Side-chain substitutions in a nanobody against a DUF1697 protein

The target is a DUF1697 domain-containing protein from Reichenbachiella, possibly just one domain of it.

Target sequence: MKKYVALLRGINVSGQKKIKMAELKAALEAAGLQAVQTYIQSGNVVFESEQSAAACSTCIEQVIREQWAYEVPTLVVEQERLPGIISDNPYVERGEETRKLYFCFLYEQPSSDRIQVLADADLKGDEYVLRGDVLYLCYHQGAGKTKMDNKFVESKLQVSATSRNWNTTCKLSEM

Starting nanobody, numbered sequentially along the chain: DVQLQASGGGSVQAGGSLRLSCVASQNISDFNEMGWYRQVPGSQRERVALIFYKFAFAAGSVEGRFTISRDNAKNSIYLQMNNLKPEDSAVYYCRAAGDSQYWGQGTQVTVSS

Structure prediction before any mutation:
């Protein structure tokens, strides 16, 4: 039995892909995920399962497709990875305000060529550090004004990605 | 409104230790973020330690020497400062943040060579 975090991409945004968290919890429990907890409307789920992360991701995407007819890319990671990821954040040690800090979780490792494409992009003063499959993002201009949003990262790296802010990531690590 | 009272400063010789305390007027478990900052006259405040949930961080300049901790039962956060250096001399302020942020009045730390 492993404890996982699921990050749903793009639900309850600007009136799109509306899913009530209580209904999502019930549907996931009915599909066999155990100890299901949701956090805020952006689609953060903590749960337990005997299955692999990949199998859990497929299960969650299928449940959502069946009940809401939405296609919602879903990343599932072991919860135990989060404390190390959080503690390894280089911007917190530099003294940056936590409200500027985001974690961008990549669905797979990008190629070295694509990593260089991102490195060459003009980020208008925003910063990142790539460590493994996580981009540590620092938005000096604020998340609402950043050029380096999720779609920009995906287009440069040619992999799927899901981002969460500092506060949400820390909360998910302790649920 | 929240009040933060910082204390524990003083004078110490280089290599010495001090423990700063910050007592809040309300339950500190209501704050997601708490920290210690320091300021030398003419400079901006710099963060030296942060605690966010169970995660504690120290600035690179004090890494291995300063440790932040919290005690929810005493409504307090602490800064243990070891192996103090003259460049650590400053006024130290505690901060608590949630929906709003609050600052303590500060406590002077002076490290003589």
């Amino acid at each position: 039995m492993k404890k996982y975090v699921a990050l749903l991409r793009g639900i309850n945004v600007s009136g799109q892909k509306k899913i009530k968290m209580a209904e999502l919890k019930a549907a996931l429990e009915a599909a066999g995920l155990q100890a299901v907890q949701t956090y805020i409307q952006s689609g953060n789920v903590v749960f337990e399962s005997e299955q692999s992360a990949a199998a859990c991701s497929t299960c969650i995407e299928q449940v959502i497709r069946e009940q809401w007819a939405y296609e919602v890319p879903t990343l599932v990671v072991e919860q135990e990875r989060l404390p190390g990821i959080i503690s390894d954040n280089p911007y917190v040690e530099r003294g940056e305000e936590t409200r500027k800090l985001y974690f961008c979780f990549l669905y797979e490792q990008p190629s070295s060529d694509r990593i260089q494409v991102l490195a060459d992009a003009d980020l208008k003063g925003d910063e990142y550090v790539l460590r493994g499959d996580v981009l540590y993002l620092c938005y000096h201009q604020g998340a609402g004004k950043t050029k380096m949003d999720n779609k920009f990262v995906e287009s440069k790296l040619q992999v799927s990605a899901t981002s969460r802010n500092w506060n949400t990531t820390c909360k998910l690590s302790e649920m | 409104d929240v009040q933060l009272q910082a204390s524990g400063g003083g004078s110490v010789q280089a290599g010495g230790s001090l423990r700063l305390s910050c007592v809040a007027s309300q339950n500190i478990s209501d704050f997601n973020e708490m920290g210690w900052y320091r300021q030398v006259p003419g400079s901006q405040r710099e963060r030296v330690a942060l605690i966010f949930y169970k995660f504690a961080f120290a600035a690179g300049s004090v890494e291995g020497r300063f440790t932040i901790s919290r005690d929810n039962a005493k409504n307090s956060i602490y800064l243990q400062m070891n192996n103090l250096k003259p460049e650590d001399s400053a006024v130290y302020y505690c901060r608590a943040a949630g929906d709003s942020q609050y600052w303590g009045q500060g406590t002077q730390v002076t490290v003589s060579s």

All structures and outcomes were computed rather than measured, with the effect of each change inferred from a predicted complex.

The first design changed F to I at position 55 and A to R at position 58, both in the nanobody's CDR2, and ranked far worse than the start. F55 had packed against the target's P83, I86 and C170, while A58 only grazed its E93. The model could not place this variant reliably, so neither substitution could be singled out.

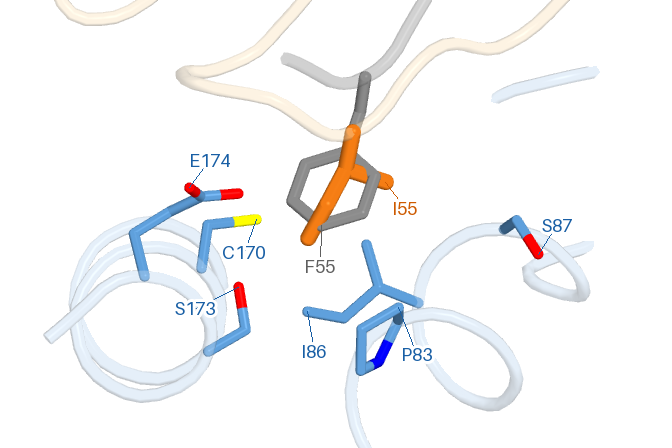
F to I at position 55 near the target's P83, I86 and C170, with the old side chain gray, the new one orange and target residues blue. Here and below, any dashes link polar atoms that lie close in one sampled model; the description keeps to bonds found in a majority of the models.

Changing F to L at position 52 and A to S at position 59 also ranked far worse, with no dependable pose. The F52 ring had rested on the target's W166, N167 and C170, a surface that leucine may cover less well. A59 had hardly reached the target's E93.

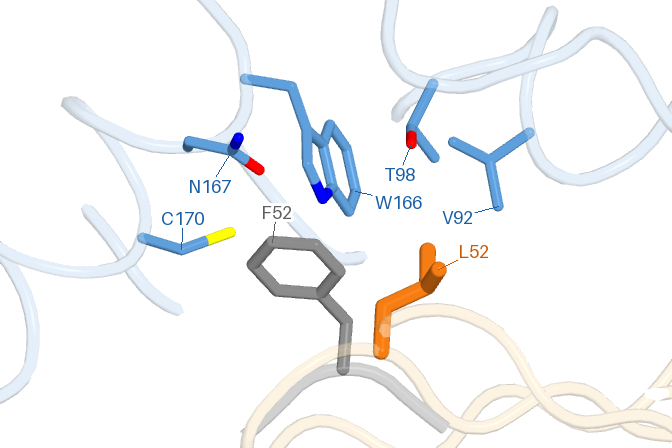
F to L at position 52 near the target's W166, N167 and C170.

With K to S at position 54, F to D at position 55 and A to S at position 59, the design ranked far worse. K54 had lain against the target's E174 and hydrogen-bonded to it through the backbone. The new pose was uncertain, but a charged aspartate would plausibly be costly beside the target's nonpolar P83 and I86.

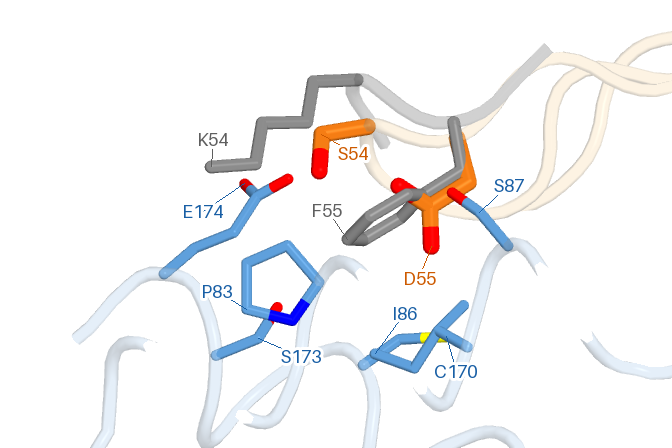
F to D at position 55 and K to S at position 54, overlaid on the earlier pose near the target's P83, I86 and E174.

F to H at position 52, F to N at position 55 and F to Y at position 57 together ranked far worse. F57 had packed on the target's I86, S87, V92 and W166. All three substitutions added polarity against a largely hydrophobic surface, which may explain why no convincing pose emerged.

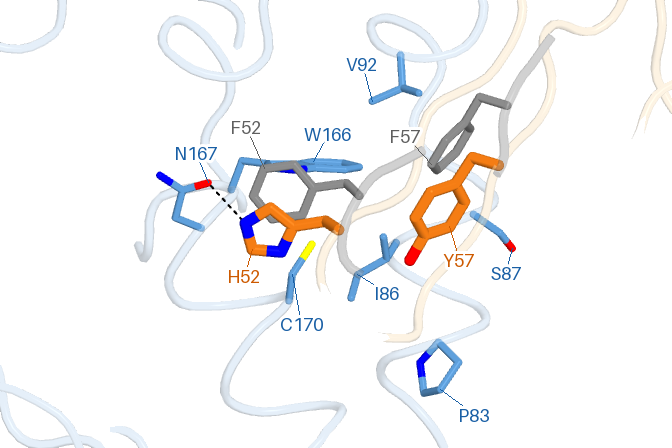
F to Y at position 57 and F to H at position 52 near the target's I86, V92 and W166.

D to Q at position 30, in CDR1, with Y to L at position 53, in CDR2, ranked better and became the running best. Neither residue at position 30 made steady contact. L53 kept the tyrosine's packing on the target's C170 and E174 but not on K171. A compact nonpolar side chain may have fitted more easily, although removing the charge at position 30 could also have mattered.

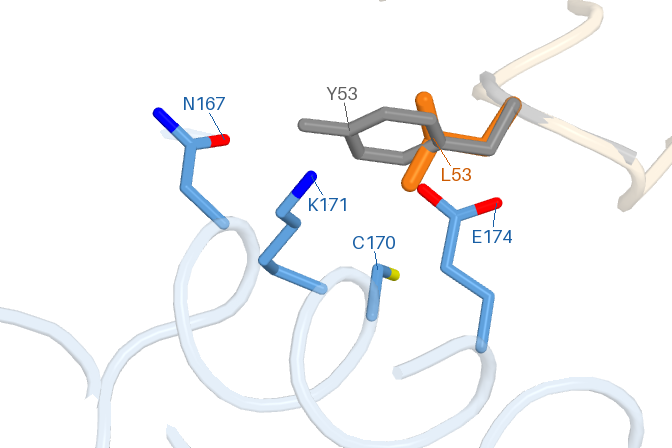
Y to L at position 53 near the target's C170, K171 and E174.

Against this running best, L to D at position 53 and F to L at position 55 ranked far worse. The complex was too uncertain to read, but aspartate would bring a negative charge toward the target's E174, and leucine would remove the ring from its P83 and I86.

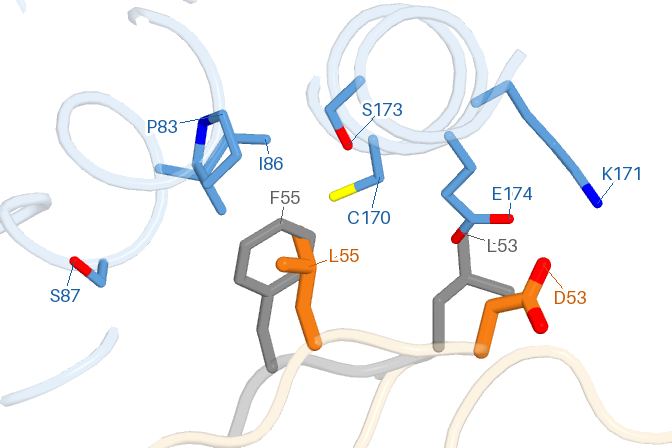
F to L at position 55 and L to D at position 53 near the target's P83, I86 and E174.

A design with F to I at position 55 and F to L at position 57 ranked worse. I55 touched the target's I86 and C170 but lost P83, L57 lost I86, and the nanobody's L53 came away from C170. Hydrophobicity alone apparently did not replace the reach of the two rings.

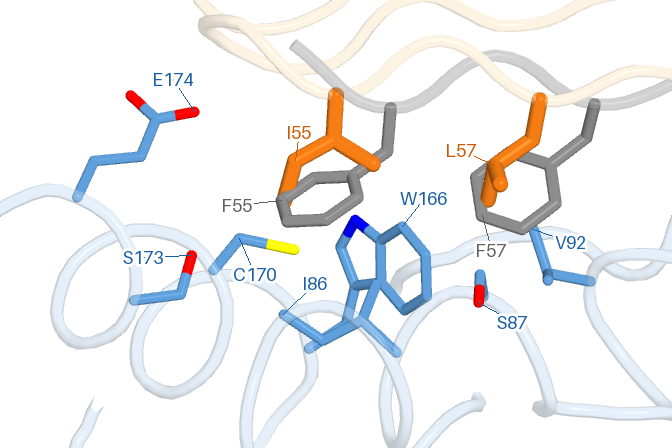
F to L at position 57 and F to I at position 55 near the target's I86, V92 and W166.

F to Y at position 52 with A to Y at position 58 ranked about the same, so neither was kept. Y52 stayed on the target's W166 and C170 and added a hydrogen bond to N167. Y58, despite its size, only brushed the target's E93.

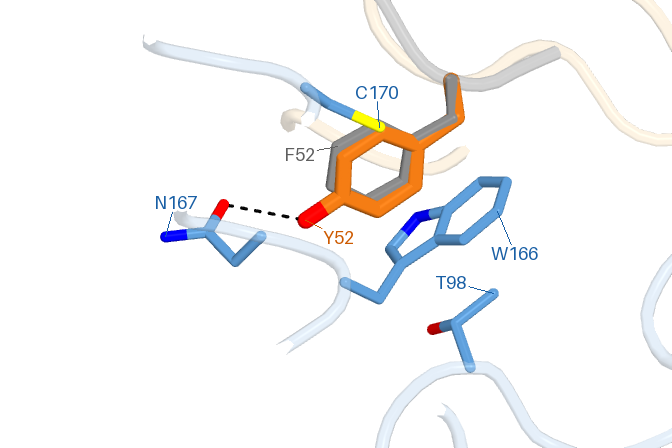
F to Y at position 52 near the target's W166, N167 and C170.

The design carrying L to N at position 53 and K to S at position 54 ranked worse. K54 had only skimmed the target's P83 and S173 in the running best, whereas S54 hydrogen-bonded to E174 through both backbone and side chain. However, N53 lost contact with the target's C170, and that packing may have been worth more than the exposed hydrogen bonds.

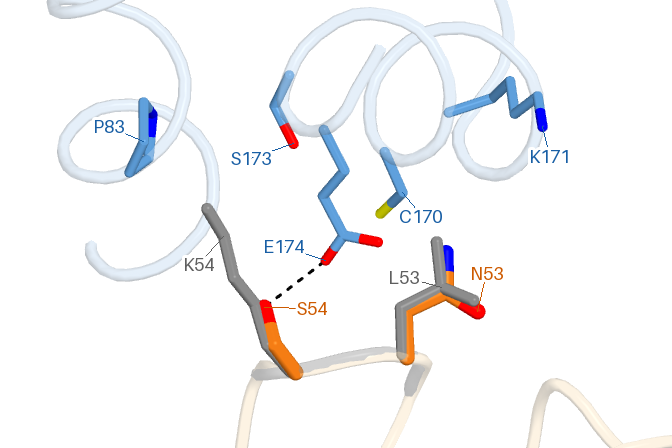
L to N at position 53 and K to S at position 54 near the target's C170 and E174.

L to A at position 53 and F to Y at position 55 ranked far worse and left the pose unresolved. Alanine was probably too short to cover the target's C170, while tyrosine added a hydroxyl to the ring that had lain on P83 and I86.

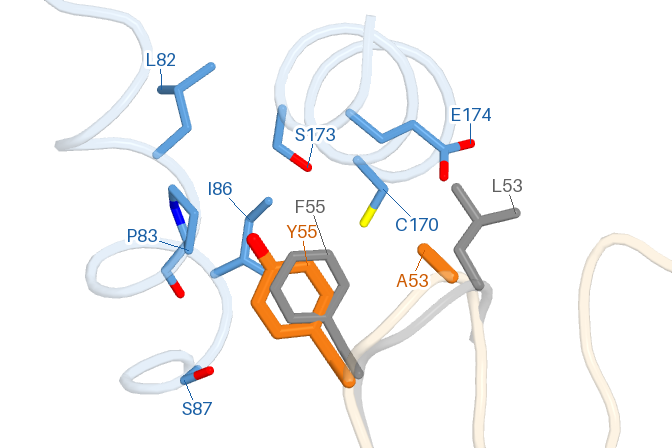
F to Y at position 55 and L to A at position 53, overlaid on the earlier pose near the target's P83, I86 and C170.

Combining F to H at position 52, L to Y at position 53 and F to L at position 55 ranked far worse. H52 kept the ring's contacts and hydrogen-bonded to the target's N167, and Y53 regained K171. L55 held the target's I86 and made a backbone hydrogen bond to E174, but lost P83. With so much retained, the contacts did not explain the size of the drop.

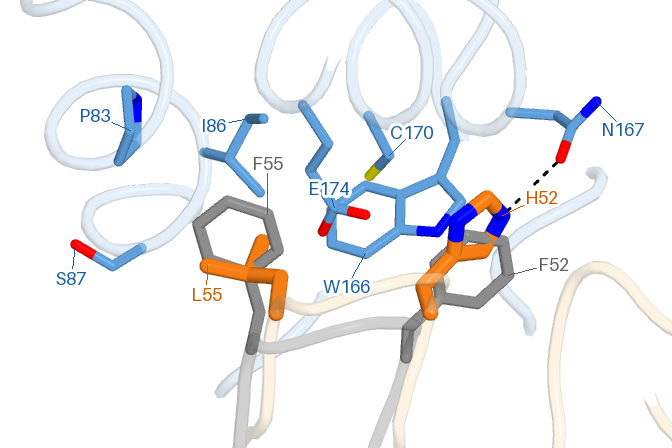
F to L at position 55 and F to H at position 52 near the target's P83, I86 and N167.

L to R at position 53, F to Y at position 55 and A to E at position 59 ranked far worse. R53 formed a salt bridge with the target's E174 but sat near the like charge of K171. Y55 kept its packing, added C170 and hydrogen-bonded to the target's S173, and E59 bonded to the backbone of its G95. Repulsion and the cost of stripping water from polar groups may have outweighed these additions.

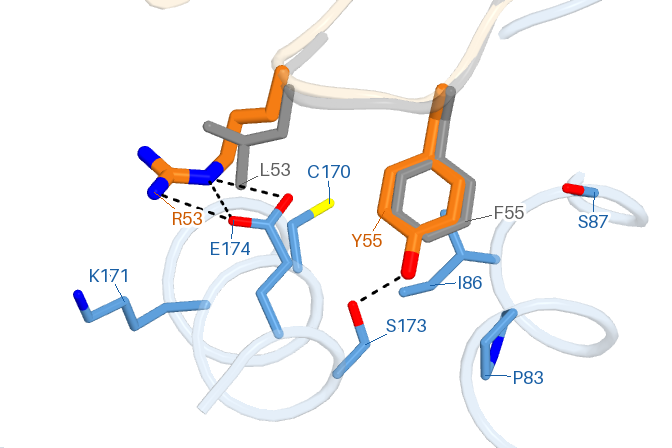
F to Y at position 55 and L to R at position 53 near the target's K171, S173 and E174.

Substituting L to R at position 50, in CDR2, and F to M at position 55 ranked far worse, without a trustworthy pose. L50 had lightly touched the target's V92 and T98, where a long charged side chain might fit poorly. Methionine also exchanged a rigid ring for a flexible chain.

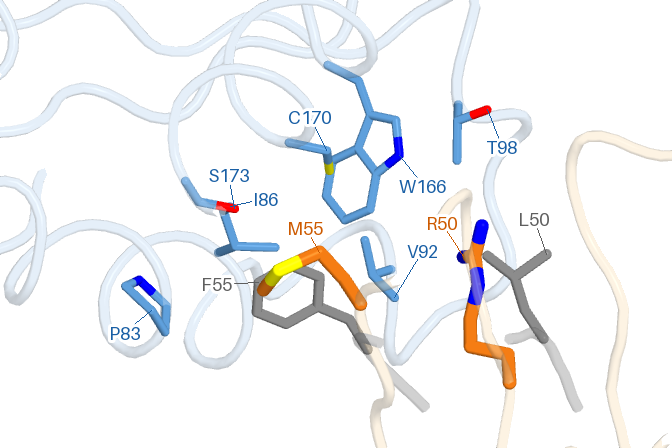
F to M at position 55 and L to R at position 50 near the target's I86, V92 and T98.

F to M at position 52 with A to V at positions 58 and 59 ranked far worse. M52 held the target's W166 and C170 but lost N167, and the nanobody's L53 slipped off C170. Both valines made only marginal contact. The ring at position 52 may have helped hold its neighbor in place.

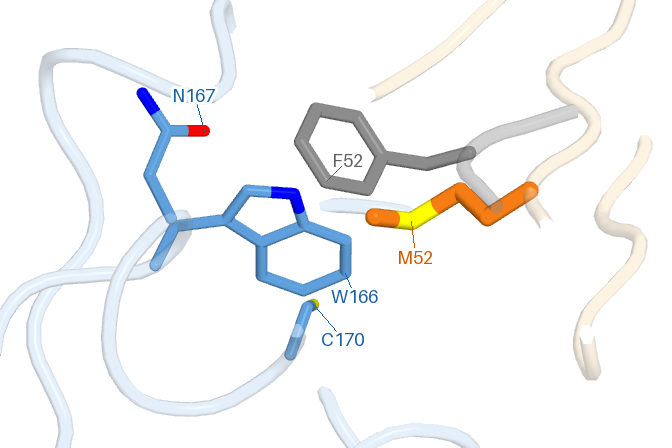
F to M at position 52 near the target's W166, N167 and C170.

L to A at position 50, A to K at position 58 and A to L at position 59 also ranked far worse, and the model found no settled placement. None of the original residues had touched the target much, so their contacts offered little explanation. They may instead have supported the shape of CDR2.

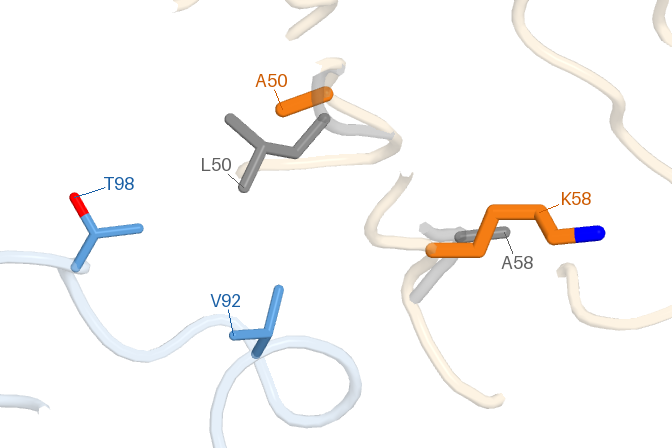
A to K at position 58 and L to A at position 50, overlaid on the earlier pose near the target's V92 and T98.

N to D at position 32 in CDR1, F to Y at position 52 and A to M at position 97 in CDR3 ranked better, and all three entered the running best. Y52 kept its packing on the target's W166, N167 and C170 and hydrogen-bonded to N167. Positions 32 and 97 made no steady contact before or after. Elsewhere, the nanobody's R95 gained a salt bridge with the target's E97, although its E33 also came near that negative charge. Since Y52 had brought no gain alongside Y58, it could not be credited alone.

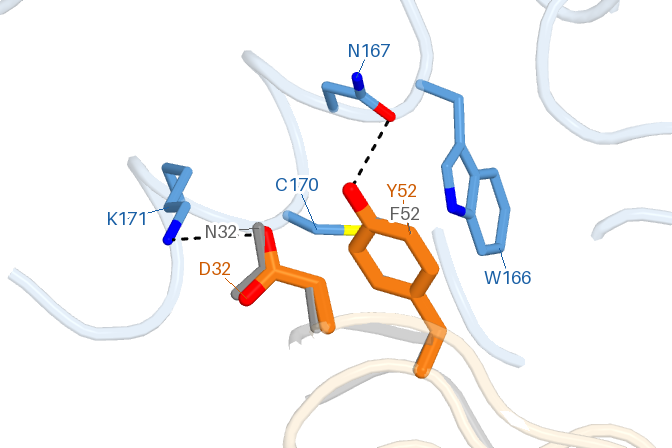
F to Y at position 52 and N to D at position 32 near the target's W166, N167 and C170.

S to T at position 29 in CDR1, A to Y at position 58 and Q to D at position 101 in CDR3 ranked worse. T29 stayed clear of the target, and Y58 again just grazed its E93. D101 gained a salt bridge with the target's R99, and the nanobody's K54 packed on E174. These contacts did not account for the decline.

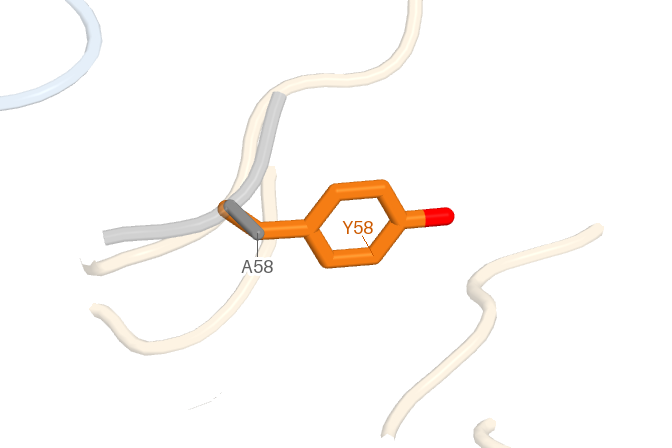
A to Y at position 58, with no target residue close enough to be drawn.

The best design overall carried Q30, D32, Y52, L53 and M97. It ranked far better than the start and had a confidently predicted interface.

Final sequence: DVQLQASGGGSVQAGGSLRLSCVASQNISQFDEMGWYRQVPGSQRERVALIYLKFAFAAGSVEGRFTISRDNAKNSIYLQMNNLKPEDSAVYYCRAMGDSQYWGQGTQVTVSS

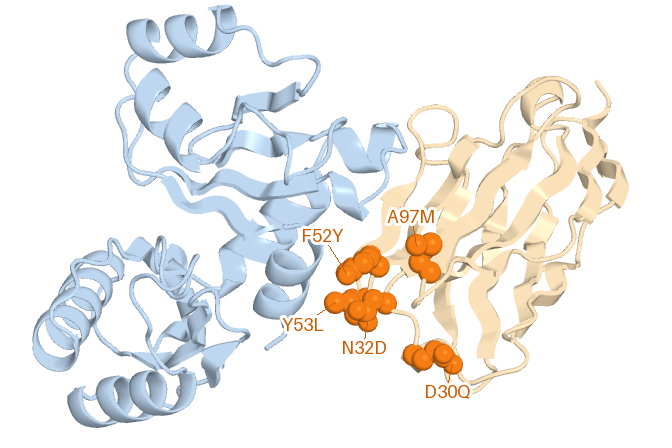
The final complex, with the target pale blue, the nanobody pale orange and the substituted side chains as orange spheres.

For this target, the predictions favor a mostly hydrophobic CDR2 laid against its helices. They favor tyrosine or phenylalanine at nanobody position 52 over the target's W166, N167 and C170, and leucine at 53 on C170. Phenylalanine is preferred at 55, against the target's P83 and I86, and at 57, against I86, S87, V92 and W166. Around this core, the nanobody's framework R47 hydrogen-bonds to the backbone of the target's V92 and E96, its E33 bonds to T98, and its R95 pairs with E97.

The predictions argue against replacing F55 or F57, putting leucine, methionine or histidine at 52, or making 53 charged or small. Changes at 50, 58 and 59 brought no gain. Because substitutions always came in groups, these preferences remain inferences, but extra hydrogen bonds and salt bridges did not rescue designs that disturbed the hydrophobic core.